# Mutating an antibody Fv against a bacterial cytoplasmic protein

The target, a cytoplasmic protein from bacteria: MSQHWFEVKSNEGIVEVMLGWDTPLQWYHMCIDFSIHSSEDPLYTNLAEPDPYSVTLEYLQSVLERFEITDIEIKPGTTGLYEELLKDKQLNR

The starting Fv, with heavy (HC) and light (LC) chains each numbered sequentially: VH: EVQLVQSGAEVKKPGASVKVSCKASGYTYTENLLHWVRQAPGQGLEWIGYIAFGKDVTTYARKFQGRVTMTADTSTSTVYMELSSLRSEDTAVYYCARLYVFIRKILLYWGQGTLVTVSS VL: DVQVTQSPSSLSASVGDRVTITCRSSQSYDPYNFRSSLSWYLHKPGKAPQLLIYEVSNRASGVPDRFSGSGSGTDFTLTISSLQPEDFATYYCQQFDDYIVTFGQGTKVEIK

Every structure and binding effect described here is a computed prediction, not a measurement.

## Round 1: HC E31F

HC E31, in CDR-H1, only grazes target W27 and L47. After its mutation to phenylalanine, the binder is predicted to bind tighter, and this variant becomes the template, the best design so far and the base for further mutations.

The ring rests against target L25, W27 and L47, a hydrophobic patch that probably suits it better than a charged carboxylate. The binder also shifts, adding contacts with target W5, E16 and the E49 backbone.

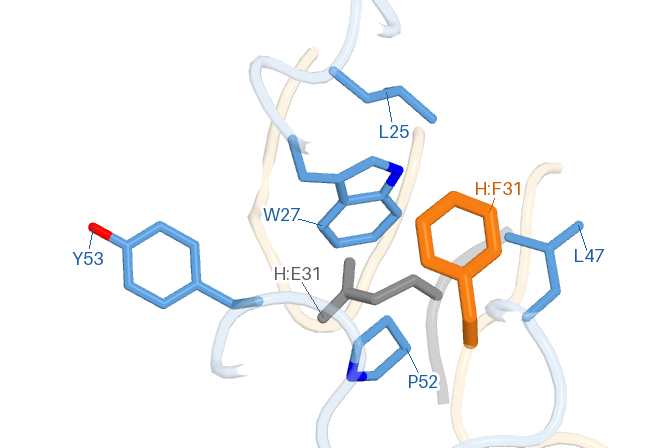
HC E31F near target L25, W27 and L47, with the old side chain in gray, the new one in orange and target residues in blue. Dashes in these pictures mark polar contacts in a single prediction; the text follows the consensus of the predictions, so the two can differ.

## Round 2: LC D98F

LC D98, in CDR-L3, lies against target M1. Phenylalanine here may leave the binder about as potent at binding as the template, by prediction, so the aspartate stays.

The ring keeps target M1 and adds P24, while HC F31 reaches target P52. The added contacts bring no evident benefit.

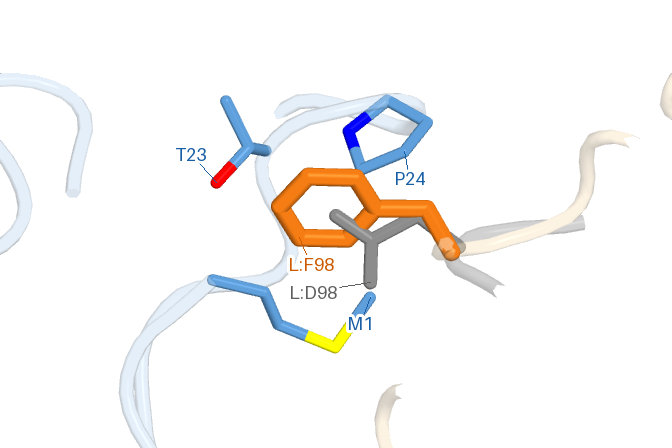
LC D98F beside target M1, T23 and P24.

## Round 3: LC Y99W

LC Y99, also in CDR-L3, hydrogen bonds to target D22 and nestles against D22, P24 and L25. Built from the template, the tryptophan variant is computed to be neither the stronger nor the weaker binder, and it is set aside.

In a shifted pose, tryptophan keeps the bond to target D22 and touches M1 and P24. Both side chains are aromatic hydrogen bond donors, which may be why one can stand in for the other.

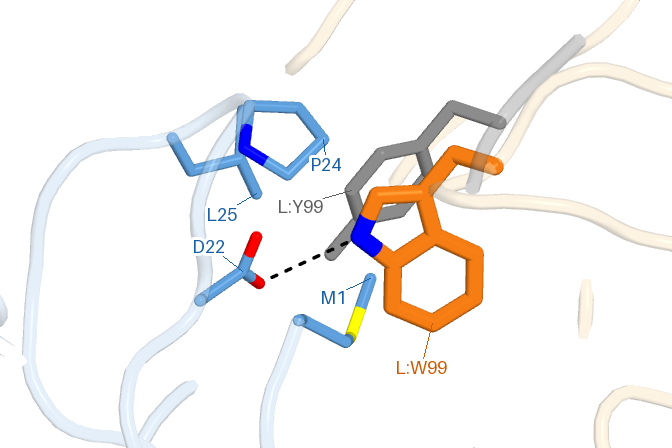
LC Y99W with target M1, D22, P24 and L25.

## Round 4: LC Y32F and LC Y99N

LC Y32, in CDR-L1, leans on target W5 and bonds to it through its backbone. It becomes phenylalanine, while LC Y99, the partner of target D22, P24 and L25, becomes asparagine. With both mutations, the modelled complex seems far more loosely bound, and the template stands.

The variant cannot be placed reliably on the target, so its contacts are unknown. Losing the ring at LC 99 is the more drastic chemical change, but neither mutation is tested alone.

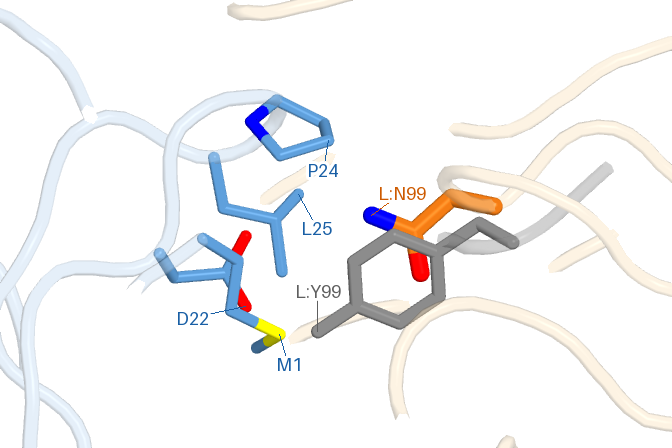
LC Y99N with target M1, D22, P24 and L25.

## Round 5: HC V101M

HC V101, in CDR-H3, just brushes target L47. Our calculations indicate that methionine here favors complex formation, so HC V101M joins HC E31F in the template.

The longer, flexible side chain settles against target L47, plausibly closing a gap that valine leaves. The pose shifts too: LC F96 meets target M1, while some contacts with target W5, C31 and E49 are lost, so the benefit may not be purely local.

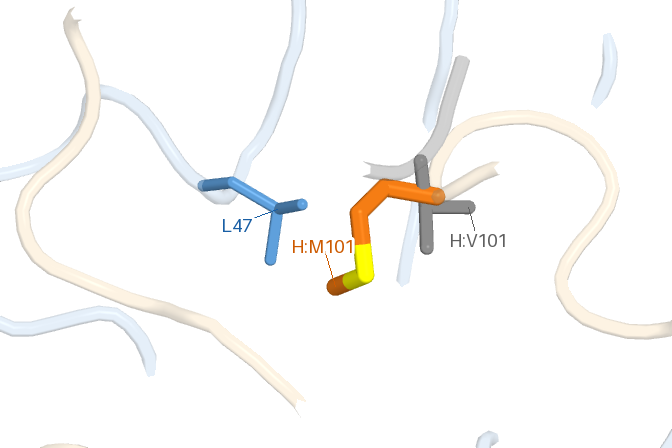
HC V101M beside target L47.

## Round 6: LC N33V

LC N33, in CDR-L1, sits at the fringe of target M1, S2 and Q3. If the binder acquires valine here, the complex is expected to be less stable, so the template keeps asparagine.

Valine makes only glancing contact with target M1 and Q3. The binder moves, and among other changes HC M101 leaves target L47. A branched, nonpolar residue may be a poor fit for this loop, though the local contacts explain little.

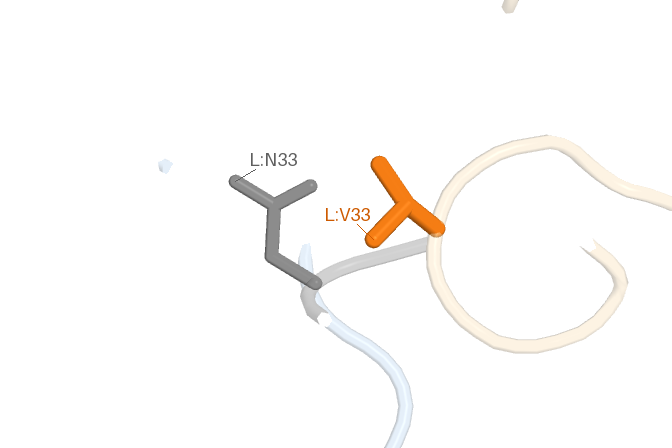
LC N33V, with no target residue close enough to be drawn.

## Round 7: HC F102Y and LC Y99D

HC F102, in CDR-H3, rests on target C31 and becomes tyrosine. LC Y99, which contacts target M1, D22, P24 and L25, becomes aspartate. After these mutations, the binder is predicted to bind far more loosely, and neither is kept.

No dependable pose emerges. Chemically, aspartate at LC 99 removes the ring and would put a negative charge near target D22, a likely source of repulsion.

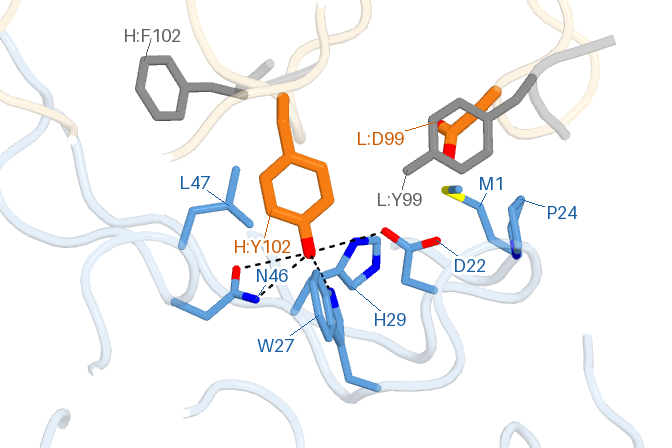
HC F102Y and LC Y99D with target residues including M1, D22, P24 and H29.

## Round 8: HC Y29N and HC I103L

HC Y29, in CDR-H1, covers target T45, L47 and A48, and HC I103, in CDR-H3, makes a backbone hydrogen bond to target Q3. Mutating them to asparagine and leucine may, the prediction says, render the binder far less potent at binding. The template is unchanged.

The binder adopts a different pose, with HC N29 on target P50 and HC L103 on target W5 and C31. Removing the broad tyrosine ring could cost an anchor, but the two effects cannot be separated.

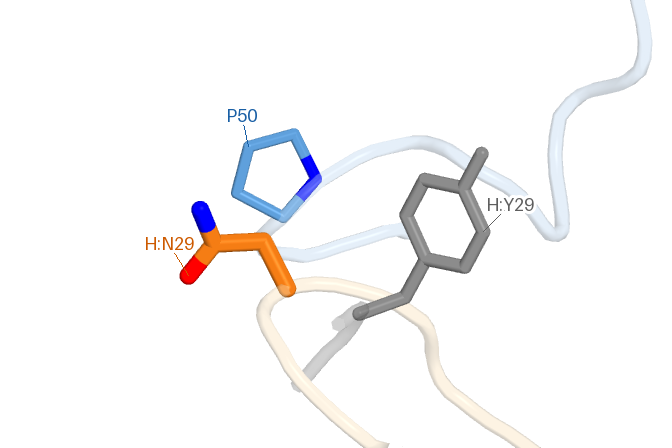
HC Y29N near target P50, with the old binder laid onto the new pose.

## Round 9: HC F102Y

This time HC F102, the neighbor of target C31, becomes tyrosine on its own. The variant is modelled as neither stronger nor weaker than the template, and it is not carried forward.

Tyrosine holds target C31 and adds P42, while HC F31 loses target L25. Since the hydroxyl is tolerated, LC Y99D is the likely cause of the large drop in round 7.

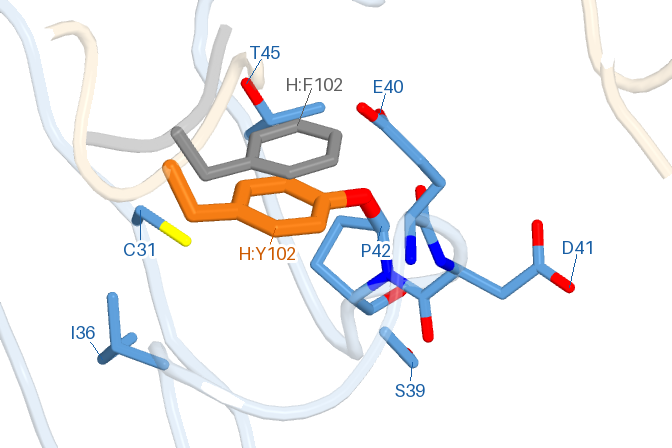
HC F102Y among target residues including C31, I36 and P42.

## Round 10: HC F102H and LC N33S

Histidine replaces HC F102 at target C31, and serine replaces LC N33 at the edge of target M1, S2 and Q3. With this pair, the predicted complex seems much more loosely bound, so the template remains.

Histidine touches target C31, I36 and P42 and bonds to the I36 backbone, while serine hardly reaches target Q3. The pose shifts, and HC M101 loses target L47. Burying a more polar ring may be costly, or LC N33 may matter as round 6 suggests.

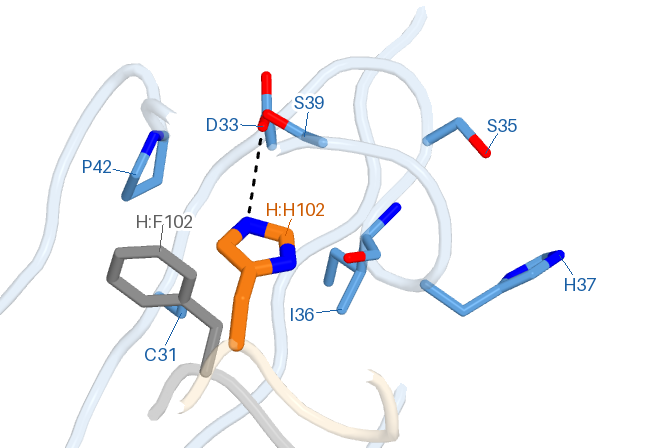
HC F102H with target residues including C31, D33, I36 and P42.

## Round 11: HC K55R and HC F102G

HC K55, in CDR-H2, lies along target Y53 and becomes arginine, while HC F102, on target C31, becomes glycine. Our calculations indicate that the pair disfavors complex formation, and it is dropped.

Arginine keeps target Y53 and adds W27, but glycine scarcely meets target C31 and P42. As the binder shifts, LC F96 and LC D98 lose contacts with target M1. This round alone cannot assign the loss to either mutation.

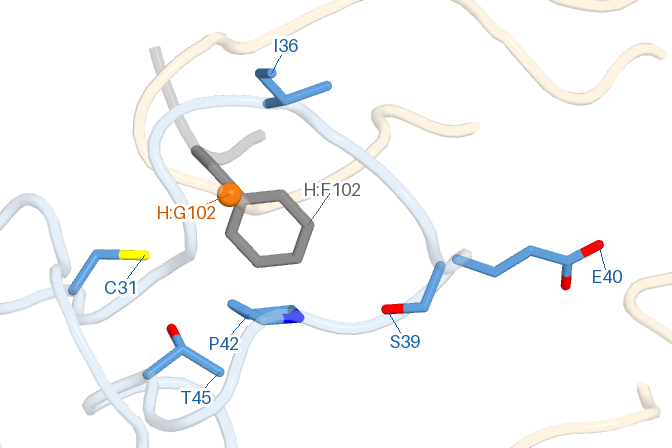
HC F102G with target residues including C31, I36 and P42.

## Round 12: HC F102P and HC Y109V

Both mutations fall in CDR-H3, where HC F102 contacts target C31 and HC Y109 skims target E40. Assuming the binder acquires proline and valine there, the complex is expected to be about as stable as before. The template stays.

Neither new residue holds a lasting contact with the target, although HC Y29 gains target D41. The ring at HC 102 thus appears dispensable in this pairing, perhaps because proline keeps the loop in shape.

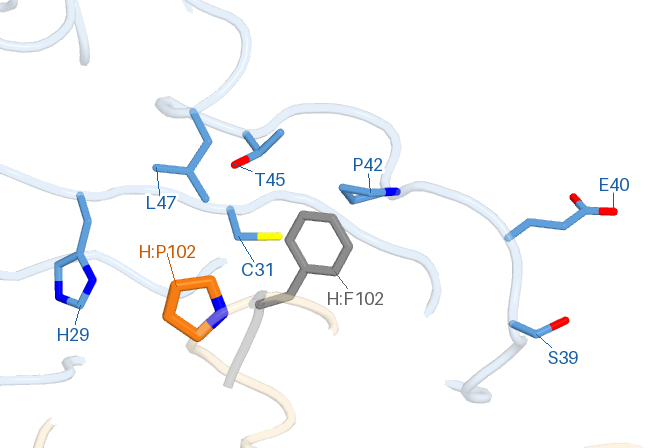
HC F102P with target residues including H29, C31 and P42.

## Round 13: HC F102G

Glycine now replaces HC F102, at target C31, with no other change. After this mutation, the binder is predicted to bind more loosely, and phenylalanine is retained.

Glycine only grazes target C31, D33 and P42, and the shifted binder loses the same M1 contacts as in round 11. Glycine could therefore account for that result too. Given the tolerance of proline, extra loop flexibility is a likelier cause than lost bulk alone.

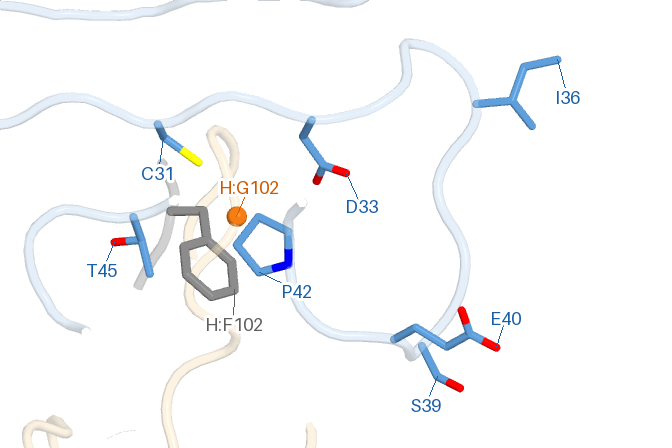
HC F102G with target residues including C31, D33 and P42.

## Round 14: HC V57I and LC R35Y

HC V57, in CDR-H2, is just within reach of target L25, as LC R35, in CDR-L1, is of target M1. Mutating them to isoleucine and tyrosine is predicted to render the binder more potent at binding, and both enter the template.

Isoleucine presses on target L25. Tyrosine fits against target M1, Q3, D22 and H29 and hydrogen bonds to H29. The pose shifts, so that HC L33 meets target L25 and HC Y100 bonds to target D41 and the E40 backbone, while HC M101 leaves target L47. Both new side chains plausibly fill loose spots, but neither can take sole credit.

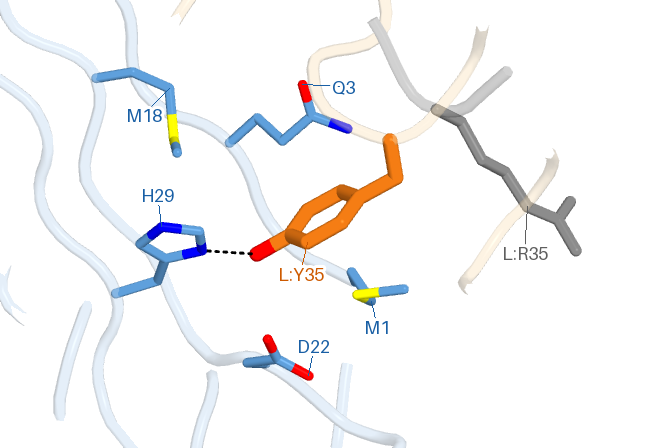
LC R35Y with target M1, Q3, M18, D22 and H29, with the old binder laid onto the new pose.

## Round 15: LC F34Y

LC F34, in CDR-L1, sits among target W5, M18, H29 and C31, with its backbone bonded to target Q3. Built from the new template, the tyrosine variant is computed to be the weaker binder and is discarded.

Tyrosine keeps target Q3, W5 and M18 but loses H29 and C31, and HC Y100 loses its bond to target E40. This largely nonpolar site probably has little room for a hydroxyl.

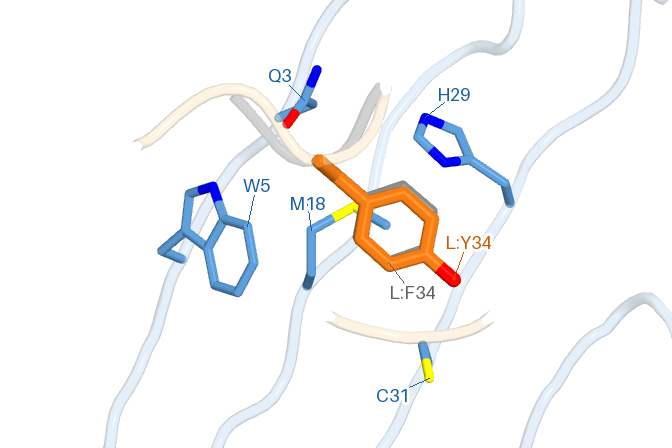
LC F34Y with target Q3, W5, M18, H29 and C31.

## Round 16: HC F102G

In the current template, HC F102 leans on target P42. With glycine in its place, the modelled complex seems more loosely bound, so the template holds.

Glycine makes only faint contact with target C31 and P42. Some packing is gained elsewhere, but HC Y100, HC I103 and LC F34 lose contacts with target D41, W5 and H29, respectively. A floppier loop may again be unsettling its neighbors.

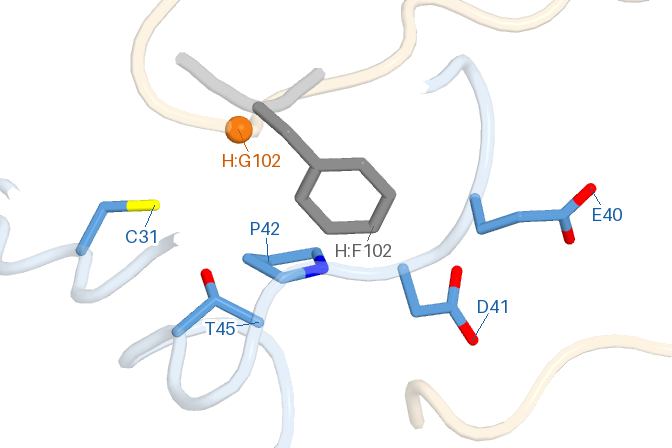
HC F102G with target residues including C31, D41 and P42.

## Round 17: HC R104Y

HC R104, in CDR-H3, forms a salt bridge with target E16. Our calculations indicate that tyrosine here disfavors complex formation, and arginine stays.

Tyrosine lies against target L47 instead, and HC Y100 loses its bond to the target's E40 backbone. The new packing apparently does not repay the lost charge pair.

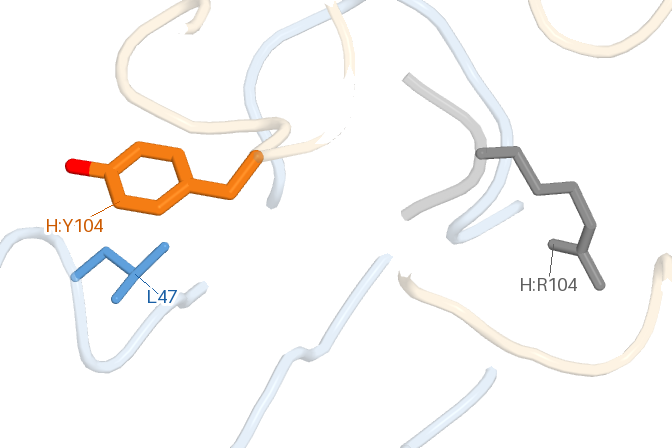
HC R104Y near target L47, with the old binder laid onto the new pose.

## The final design: HC E31F, HC V57I, HC V101M and LC R35Y

The best design overall is the template from round 14: VH: EVQLVQSGAEVKKPGASVKVSCKASGYTYTFNLLHWVRQAPGQGLEWIGYIAFGKDITTYARKFQGRVTMTADTSTSTVYMELSSLRSEDTAVYYCARLYMFIRKILLYWGQGTLVTVSS VL: DVQVTQSPSSLSASVGDRVTITCRSSQSYDPYNFYSSLSWYLHKPGKAPQLLIYEVSNRASGVPDRFSGSGSGTDFTLTISSLQPEDFATYYCQQFDDYIVTFGQGTKVEIK

It is predicted to bind far better than the starting Fv, and its interface is modelled with confidence.

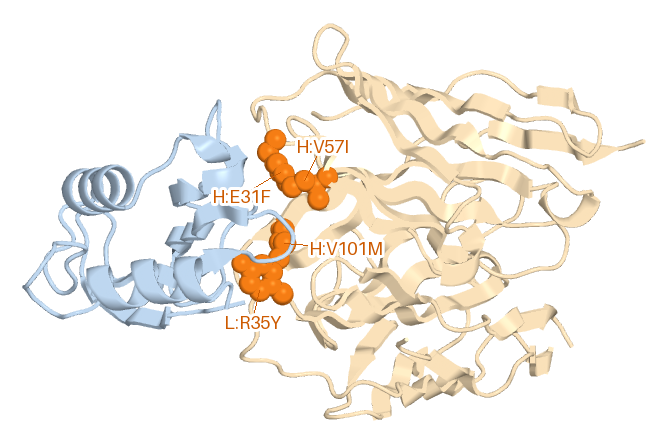
The whole final complex, with the target in pale blue, the binder in pale orange and the side chains that differ from the start as orange spheres.

## What this target wants from a binder

The predictions favor hydrophobic cover for target L25 and W27, supplied by an aromatic ring at HC 31 with aliphatic support from HC L33 and HC I57. Methionine is preferred to valine at HC 101, although its contact with target L47 does not persist.

On the light chain, they favor aromatics. LC F34 offers a plain ring to target W5, M18, H29 and C31. LC Y35, introduced together with HC I57, bonds to target H29, and LC 99 suits an aromatic donor, tyrosine or tryptophan, facing target D22.

The target's acidic residues are best met by positive charges and hydrogen bond donors: HC R104 pairs with target E16, HC K105 with target E40, and HC Y100 with target D41.

The predictions argue against glycine at HC 102, tyrosine at HC 104 or LC 34, and valine at LC 33. Small polar residues at LC 99 or HC 29, and histidine at HC 102, also look risky, though all appear only in paired mutations. New contacts alone are no guarantee of a predicted gain, so each should be weighed against what the rest of the interface gives up.